A minibinder against a Nocardia DUF6968 domain-containing protein

The starting design was a 94-residue minibinder that laid its first helix across the target and ran its first strand alongside the target's backbone. The structures here were computed, and every shift in binding is likewise a prediction rather than a measurement.

Target sequence: MSSDIDEVVIARTVQDGDHDVRIEVTDPRPDTASGGWRCTYRIDGGAARSIGGRDGLAAIYAALVEIGDDLARANDEGAHFTVFGQADLGFPARTSGTSAGAQ

Starting binder: QSLAEEGFPQAYHLFRFKLLEALQDKKKKKDNFYDGFLNVKFTYLAPPKKGKKKPAPRTLTLRIFIPEDFNINDEKQMKELRKKFEKKFEKAMQ

This is the structural model for those sequences.
């Protein structure tokens, strides 16, 4: 077992019609340049994208937000992502109005 | 925004993400929920104590029991599970 880079710690599959789309997030590591933590994510084996946070949890959360945005943009372009037949994929939404949760 | 700084919303979204992943694997021969537990692991940097600059990061693993017949589309079951996860998160943070 190699423990060098790109250890995937979060993996999910969502469906776009007949296609399985795999989403992976790597184990966050300290990032000397920023003083924080960074991980990477890939959608469907594409280019790895780097994302950071103040700790590993924050880095993973930020990656999930970015993935959610990317999938939403793809839906606007004609994709139909689902999981268990539902459009709610379970990714956190980008924060836009968090005043006390008044509904 | 105090909720965004507490870490629970972030940990809960990771938990929810892991839960959905595990439920998708139910068709496999190897059963990820064989003993009914889901592990959620993350590294968290607690706020510094008075006068301290940089606390060491903590790696936490929260274990949540998921019944074999759990129905993610049942709002009551989901709310109950969230409360159990929240209690474990709060206990880990003390």
């Amino acid at each position: 077992m190699s423990s060098d880079i790109d250890e995937v710690v979060i993996a999910r599959t969502v469906q776009d019609g007949d296609h399985d789309v795999r989403i992976e997030v790597t184990d966050p590591r300290p990032d000397t340049a920023s003083g924080g933590w960074r991980c990477t994510y890939r959608i469907d084996g594409g280019a790895a994208r780097s994302i950071g946070g103040r700790d590993g949890l924050a880095a993973i959360y930020a990656a999930l937000v970015e993935i959610g945005d990317d999938l939403a943009r793809a839906n606007d372009e004609g994709a139909h992502f689902t999981v268990f037949g539902q459009a709610d994929l379970g990714f956190p939404a980008r924060t836009s109005g968090t005043s006390a949760g008044a509904q | 925004q105090s909720l965004a700084e507490e870490g629970f919303p972030q940990a809960y979204h990771l938990f929810r993400f892991k839960l959905l992943e595990a439920l998708q694997d139910k068709k496999k021969k190897k059963d990820n929920f064989y003993d009914g537990f889901l592990n959620v692991k993350f590294t968290y940097l607690a706020p510094p104590k008075k006068g301290k600059k940089k606390p060491a990061p903590r790696t936490l693993t929260l274990r949540i029991f998921i019944p074999e017949d759990f129905n993610i589309n049942d709002e009551k079951q989901m709310k109950e599970l969230r409360k159990k996860f929240e209690k474990k998160f709060e206990k880990a943070m003390q």

The binder's helix stretched from target L57 and Y61, past the target strand running from V9 to T13, to a loop bearing F84 and D88. The binder's strand hydrogen-bonded to the backbone of target D55, G56 and L57. Each mutant was compared with its parent, the best design up to that point.

The first mutant changed A to Q at position 11, L to F at position 45 and P to I at position 57. The old residues touched target L57, D55 and W37, respectively. With these changes, the predicted complex was far weaker. No reliable pose emerged, so crowding by the larger side chains was only a guess.

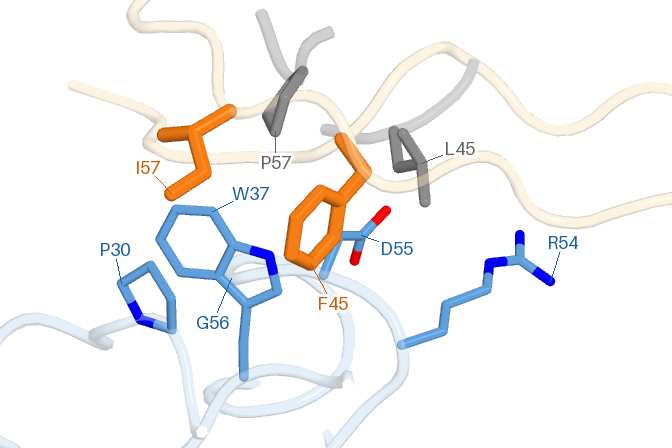
L to F at position 45 and P to I at position 57, laid onto the parent's pose near target W37 and D55, with old side chains gray, new ones orange and target residues blue. Each close-up shows one of several predicted models, with close polar atoms joined by dashes; the description keeps to bonds found in a majority of the models.

Next came G to P at position 7 and Q to L at position 10, both in the helix. The glycine grazed target L57, and the glutamine lay against target L57, A58 and Y61. The predicted affinity trailed the parent's by a wide margin. The binder could not be placed with confidence. Proline lacks a backbone NH and may have disturbed the helix, though the leucine could also have been responsible.

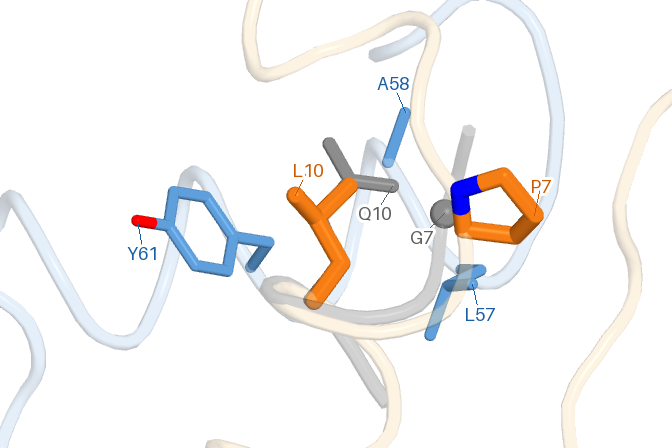
Q to L at position 10 and G to P at position 7, with target L57, A58 and Y61.

Another mutant paired F to A at position 17 with T to N at position 43. The phenylalanine sat among target I10, R12, L64 and F91, while the threonine touched target W37 and paired with the backbone of target G56 and L57. The effect on computed binding was strongly favorable, and this became the parent. Binder A17 still reached target I10 and L64, and N43 kept the threonine's contacts. Binder L14 gained target L57 and binder R16 gained target G90, while binder P57 left target W37. Removing the ring may have let the helix settle differently, but neither change was tested alone.

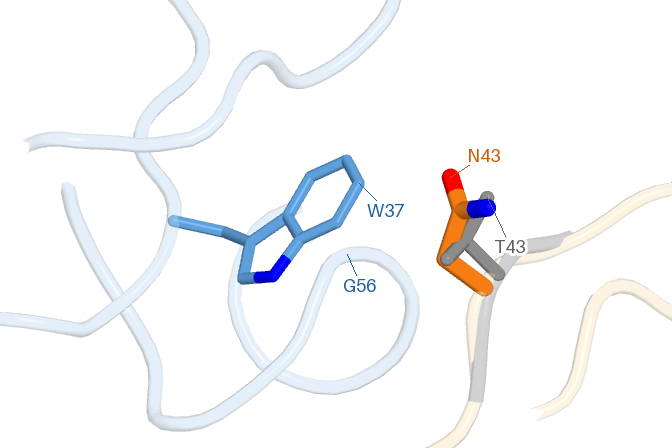
T to N at position 43, with target W37 and G56.

L to Q at position 3 was then combined with L to Y at position 23. The first leucine had no lasting contact, and the second rested on target F84. Against the parent, the predicted outcome was a wash. The tyrosine only brushed target F84, and binder L20 lost that ring, while binder Q24 found a hydrogen bond to target R12. These shifts may have offset each other.

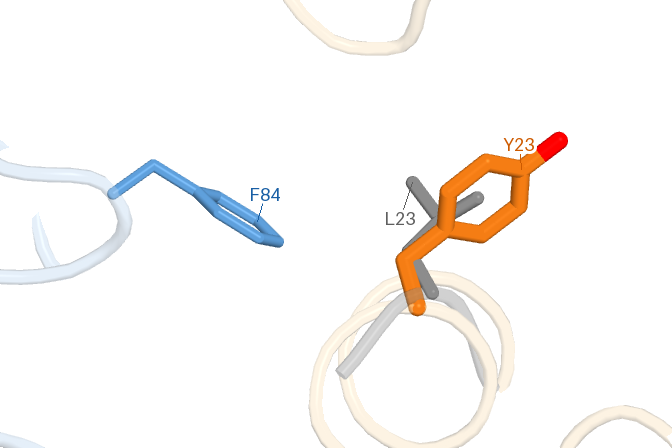
L to Y at position 23, with target F84.

The following mutant carried R to Q at position 16 and E to L at position 21. The arginine formed a salt bridge with target D88, and the glutamate hydrogen-bonded to the backbone of target A11. In predicted binding, the advantage went heavily to the parent. No dependable pose was found. Glutamine cannot form a salt bridge, nor can a leucine side chain hydrogen-bond, so either loss might have mattered.

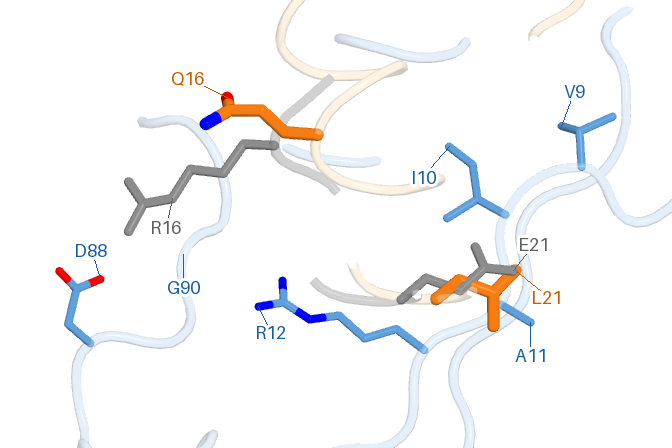
E to L at position 21 and R to Q at position 16, with target A11, R12 and D88.

A to V at position 11, E to K at position 21 and F to Y at position 42 went in together. The alanine and phenylalanine both touched target L57, and the glutamate held the backbone of target A11. Once they were introduced, the modelled complex was much weaker. Its geometry was uncertain. Lysine would put a positive charge near target R12 and R22, and valine is a poorer helix former than alanine, either of which could have contributed.

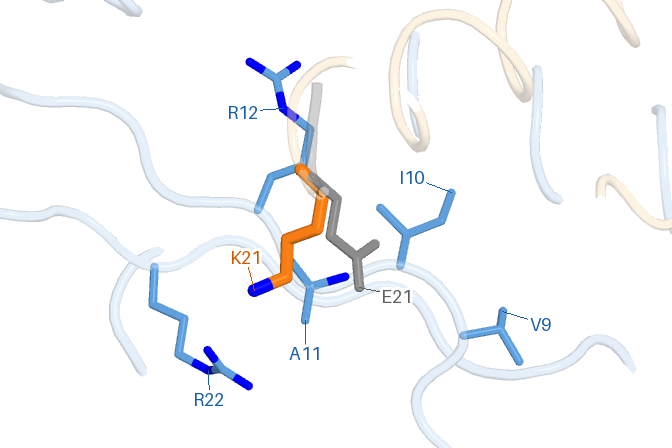
E to K at position 21, laid onto the parent's pose near target A11, R12 and R22.

Then came Q to M at position 10, H to Y at position 13 and A to F at position 17. The glutamine touched target L57, A58 and Y61, the histidine target Y61 and P92, and the alanine target I10 and L64. The expected affinity fell far short of the parent's. Positions 10 and 13 kept their partners, and the ring at 17 reached target R12, L64 and G90 through P92. However, binder R16 lost its salt bridge to target D88, and binder L23 left target F84. The added bulk may have displaced them.

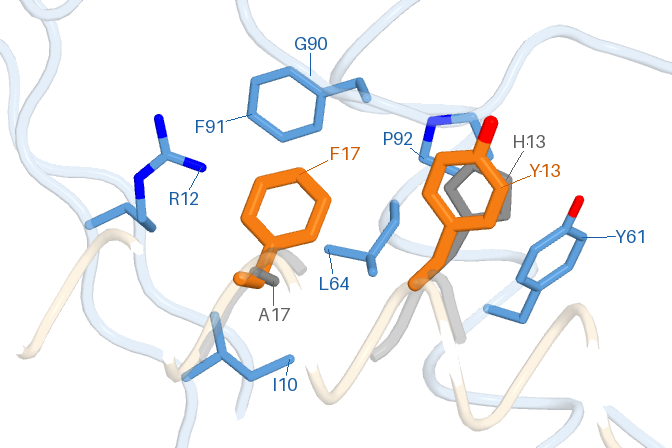
A to F at position 17 and H to Y at position 13, with target Y61, L64, F91 and P92.

The next pair was L to Y at position 14 and N to V at position 43. The leucine lay on target I10, L57 and I60, and the asparagine touched target W37 while pairing with the target's backbone. The predicted effect on binding was neutral. Both replacements kept those contacts. Main-chain hydrogen bonds need no particular side chain, which probably explained the tolerance at 43.

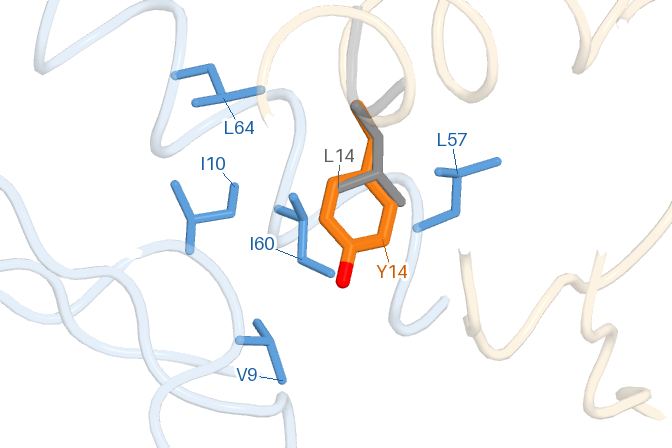
L to Y at position 14, with target I10, L57 and I60.

G to N at position 7, Q to Y at position 24 and P to L at position 57 followed. The glycine skimmed target L57, the glutamine bonded to the backbone of target T13 and touched target V83 and F84, and the proline had no persistent partner. The computed outcome was a gain over the parent, and all three were carried forward. Binder N7 packed against target L57, binder Y24 lay on target T13 and hydrogen-bonded to target D20, and binder L57 reached target W37. Binder E21 also gained hydrogen bonds to the side chain and backbone of target T13. These additions plausibly outweighed the packing lost on target A58, I60 and G90, though no single change could be credited.

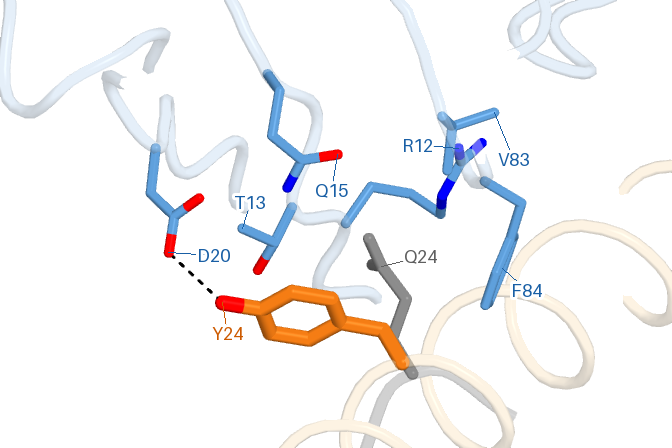
Q to Y at position 24, with target T13, D20, V83 and F84.

On this parent, A to F at position 17 was tried with Y to V at position 44. The alanine now touched target R12, and the tyrosine grazed target D55. The predicted binding comparison favored the parent. The ring spread over target I10, A11, R12, L64 and F91, and the valine met target L57, but binder N7 left target L57 and binder I72 left target F84. More packing at one site had perhaps cost fit elsewhere.

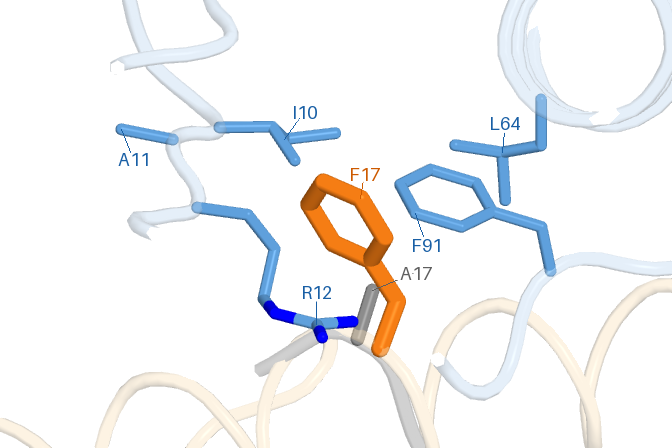
A to F at position 17, with target I10, A11, R12, L64 and F91.

Another mutant made the changes K to S at position 18, L to D at position 20 and Y to H at position 24. The lysine bonded to the backbone of target V9, the leucine packed against target R12 and F84, and the tyrosine engaged target T13 and D20. With these in place, the computed complex was far weaker. It had no trustworthy pose. The shorter side chains may have fallen short of their partners, and aspartate would be a poor neighbor for the target's F84 ring.

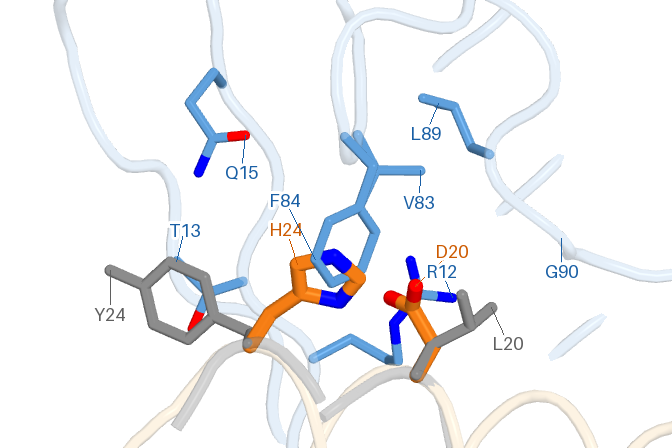
L to D at position 20 and Y to H at position 24, laid onto the parent's pose near target R12, T13 and F84.

A to F at position 11 was then paired with Y to K at position 24. The alanine just reached target L57, and the tyrosine held target T13 and D20. Predicted affinity lagged far behind the parent's. The binder's placement was unresolved. Every larger residue at 11 had accompanied a steep drop, suggesting little room there, though always alongside other changes.

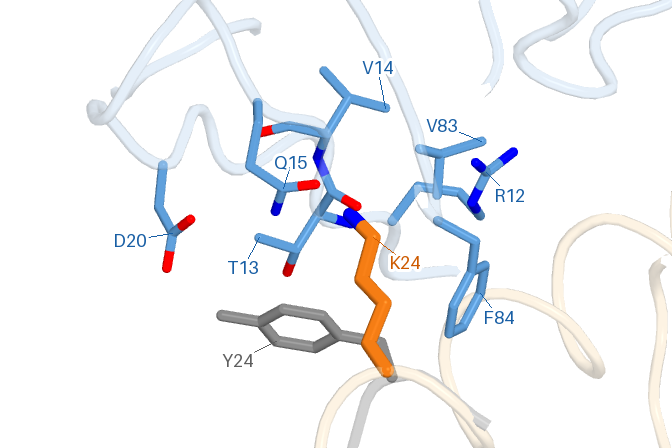
Y to K at position 24, laid onto the parent's pose near target T13 and D20.

Next were E to R at position 21 and K to I at position 28. The glutamate hydrogen-bonded to target T13 and formed a salt bridge with target R22, whereas the lysine had no stable contact. The effect on modelled binding was severely detrimental. No convincing pose remained. Position 21 was the likelier cause, since arginine would face like charges and cannot accept hydrogen bonds as glutamate does.

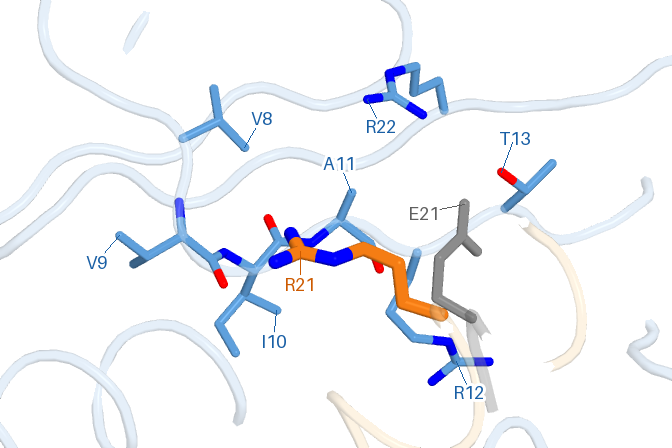
E to R at position 21, laid onto the parent's pose near target R12, T13 and R22.

H to Y at position 13 and A to F at position 17 returned, now with K to R at position 41. The histidine touched target Y61 and P92, the alanine touched target R12, and the lysine had no regular partner. Relative to the parent, the prediction was about even. Both rings packed broadly, sharing target F91, and the arginine grazed target D27, but binder K18 lost its bond to target V9. Phenylalanine at 17 could apparently be accommodated in some settings, without its extra contacts bringing a net benefit.

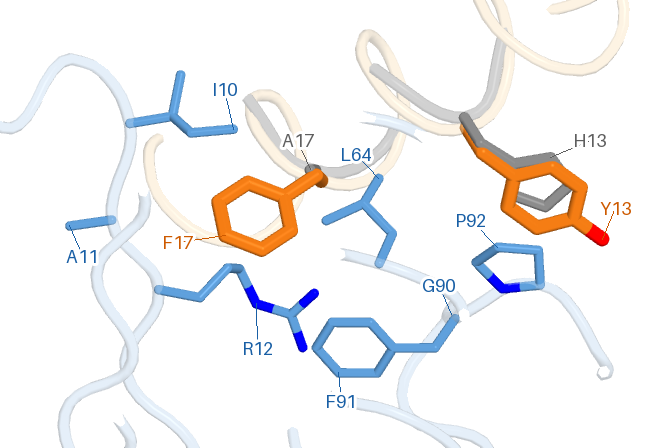
A to F at position 17 and H to Y at position 13, with target I10, L64, F91 and P92.

E to Q at position 6 was combined with K to R at position 41. The glutamate only brushed target R54, and the lysine was free of the target. In computed binding, mutant and parent tied. Neither new residue made a lasting contact, so presumably little was at stake.

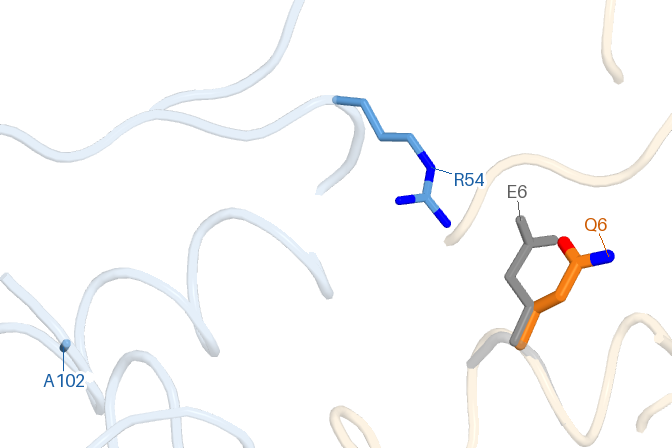
E to Q at position 6, with target R54 and A102.

Then came E to Q at position 21 and N to T at position 43. The glutamate engaged target T13 and R22, and the asparagine touched target W37 and bonded to the backbone of target G56 and L57. With both introduced, the predicted complex was about as tight as before. Glutamine gave up the salt bridge but kept the hydrogen bonds to target T13, suggesting that these mattered more than charge. Threonine preserved the strand pairing, hinting that the earlier large gain owed more to alanine at 17 than to asparagine at 43.

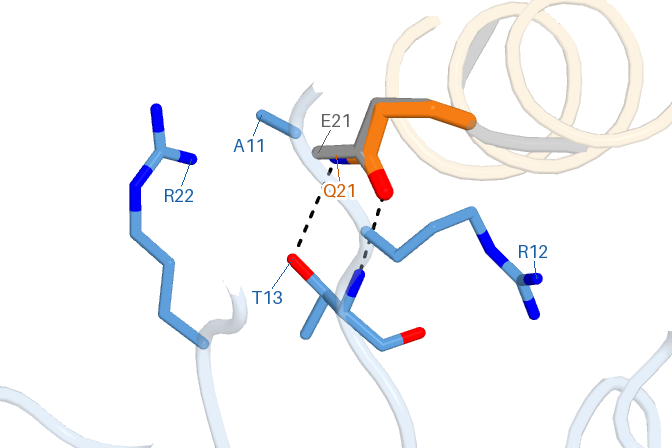
E to Q at position 21, with target A11, R12, T13 and R22.

A further mutant carried N to E at position 7, P to T at position 9 and H to L at position 13. The asparagine rested on target L57, the proline grazed target Y61, and the histidine touched target Y61 and P92. Its predicted affinity was far below the parent's. The leucine kept the histidine's partners, the threonine made no steady contact, and the glutamate traded target L57 for a salt bridge with target R54. Binder E21 exchanged its bonds to target T13 for one to the backbone of target A11. That suggested a shifted helix, though it hardly explained so large a drop.

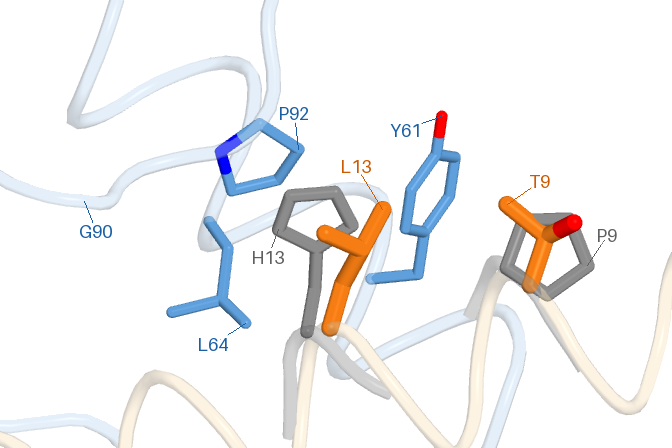
H to L at position 13 and P to T at position 9, with target Y61 and P92.

The best design overall carried N7, A17, Y24, N43 and L57 in place of the starting residues. It had a confidently modelled interface and was predicted to bind far better than the start.

Final binder: QSLAEENFPQAYHLFRAKLLEALYDKKKKKDNFYDGFLNVKFNYLAPPKKGKKKPALRTLTLRIFIPEDFNINDEKQMKELRKKFEKKFEKAMQ

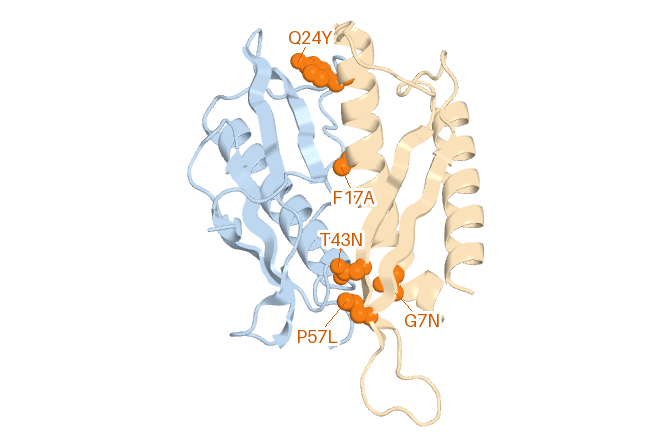
The whole final complex, with the target pale blue, the binder pale orange and side chains that differ from the start as orange spheres.

The predictions favored a helix that covered target L57 and Y61 with binder N7, Q10 and H13, met target I10 with binder L14, and reached target F84 with leucines at 20 and 23. Its polar anchors were binder R16 to target D88, binder K18 to the backbone of target V9, and binder Y24 to target D20. Position 21 suited a hydrogen-bond acceptor, E or Q, facing target T13. Alanine seemed best at 11, and was sufficient at 17, where a ring brought no gain. On the strands, backbone pairing at 43 and 45 held the binder against target D55 through L57, with N, T or V acceptable at 43 and a leucine at 57 reaching target W37. The changes to avoid, with the caveat that none was tested alone, were bulk at 11, a positive or purely nonpolar residue at 21, proline at 7 and aspartate at 20.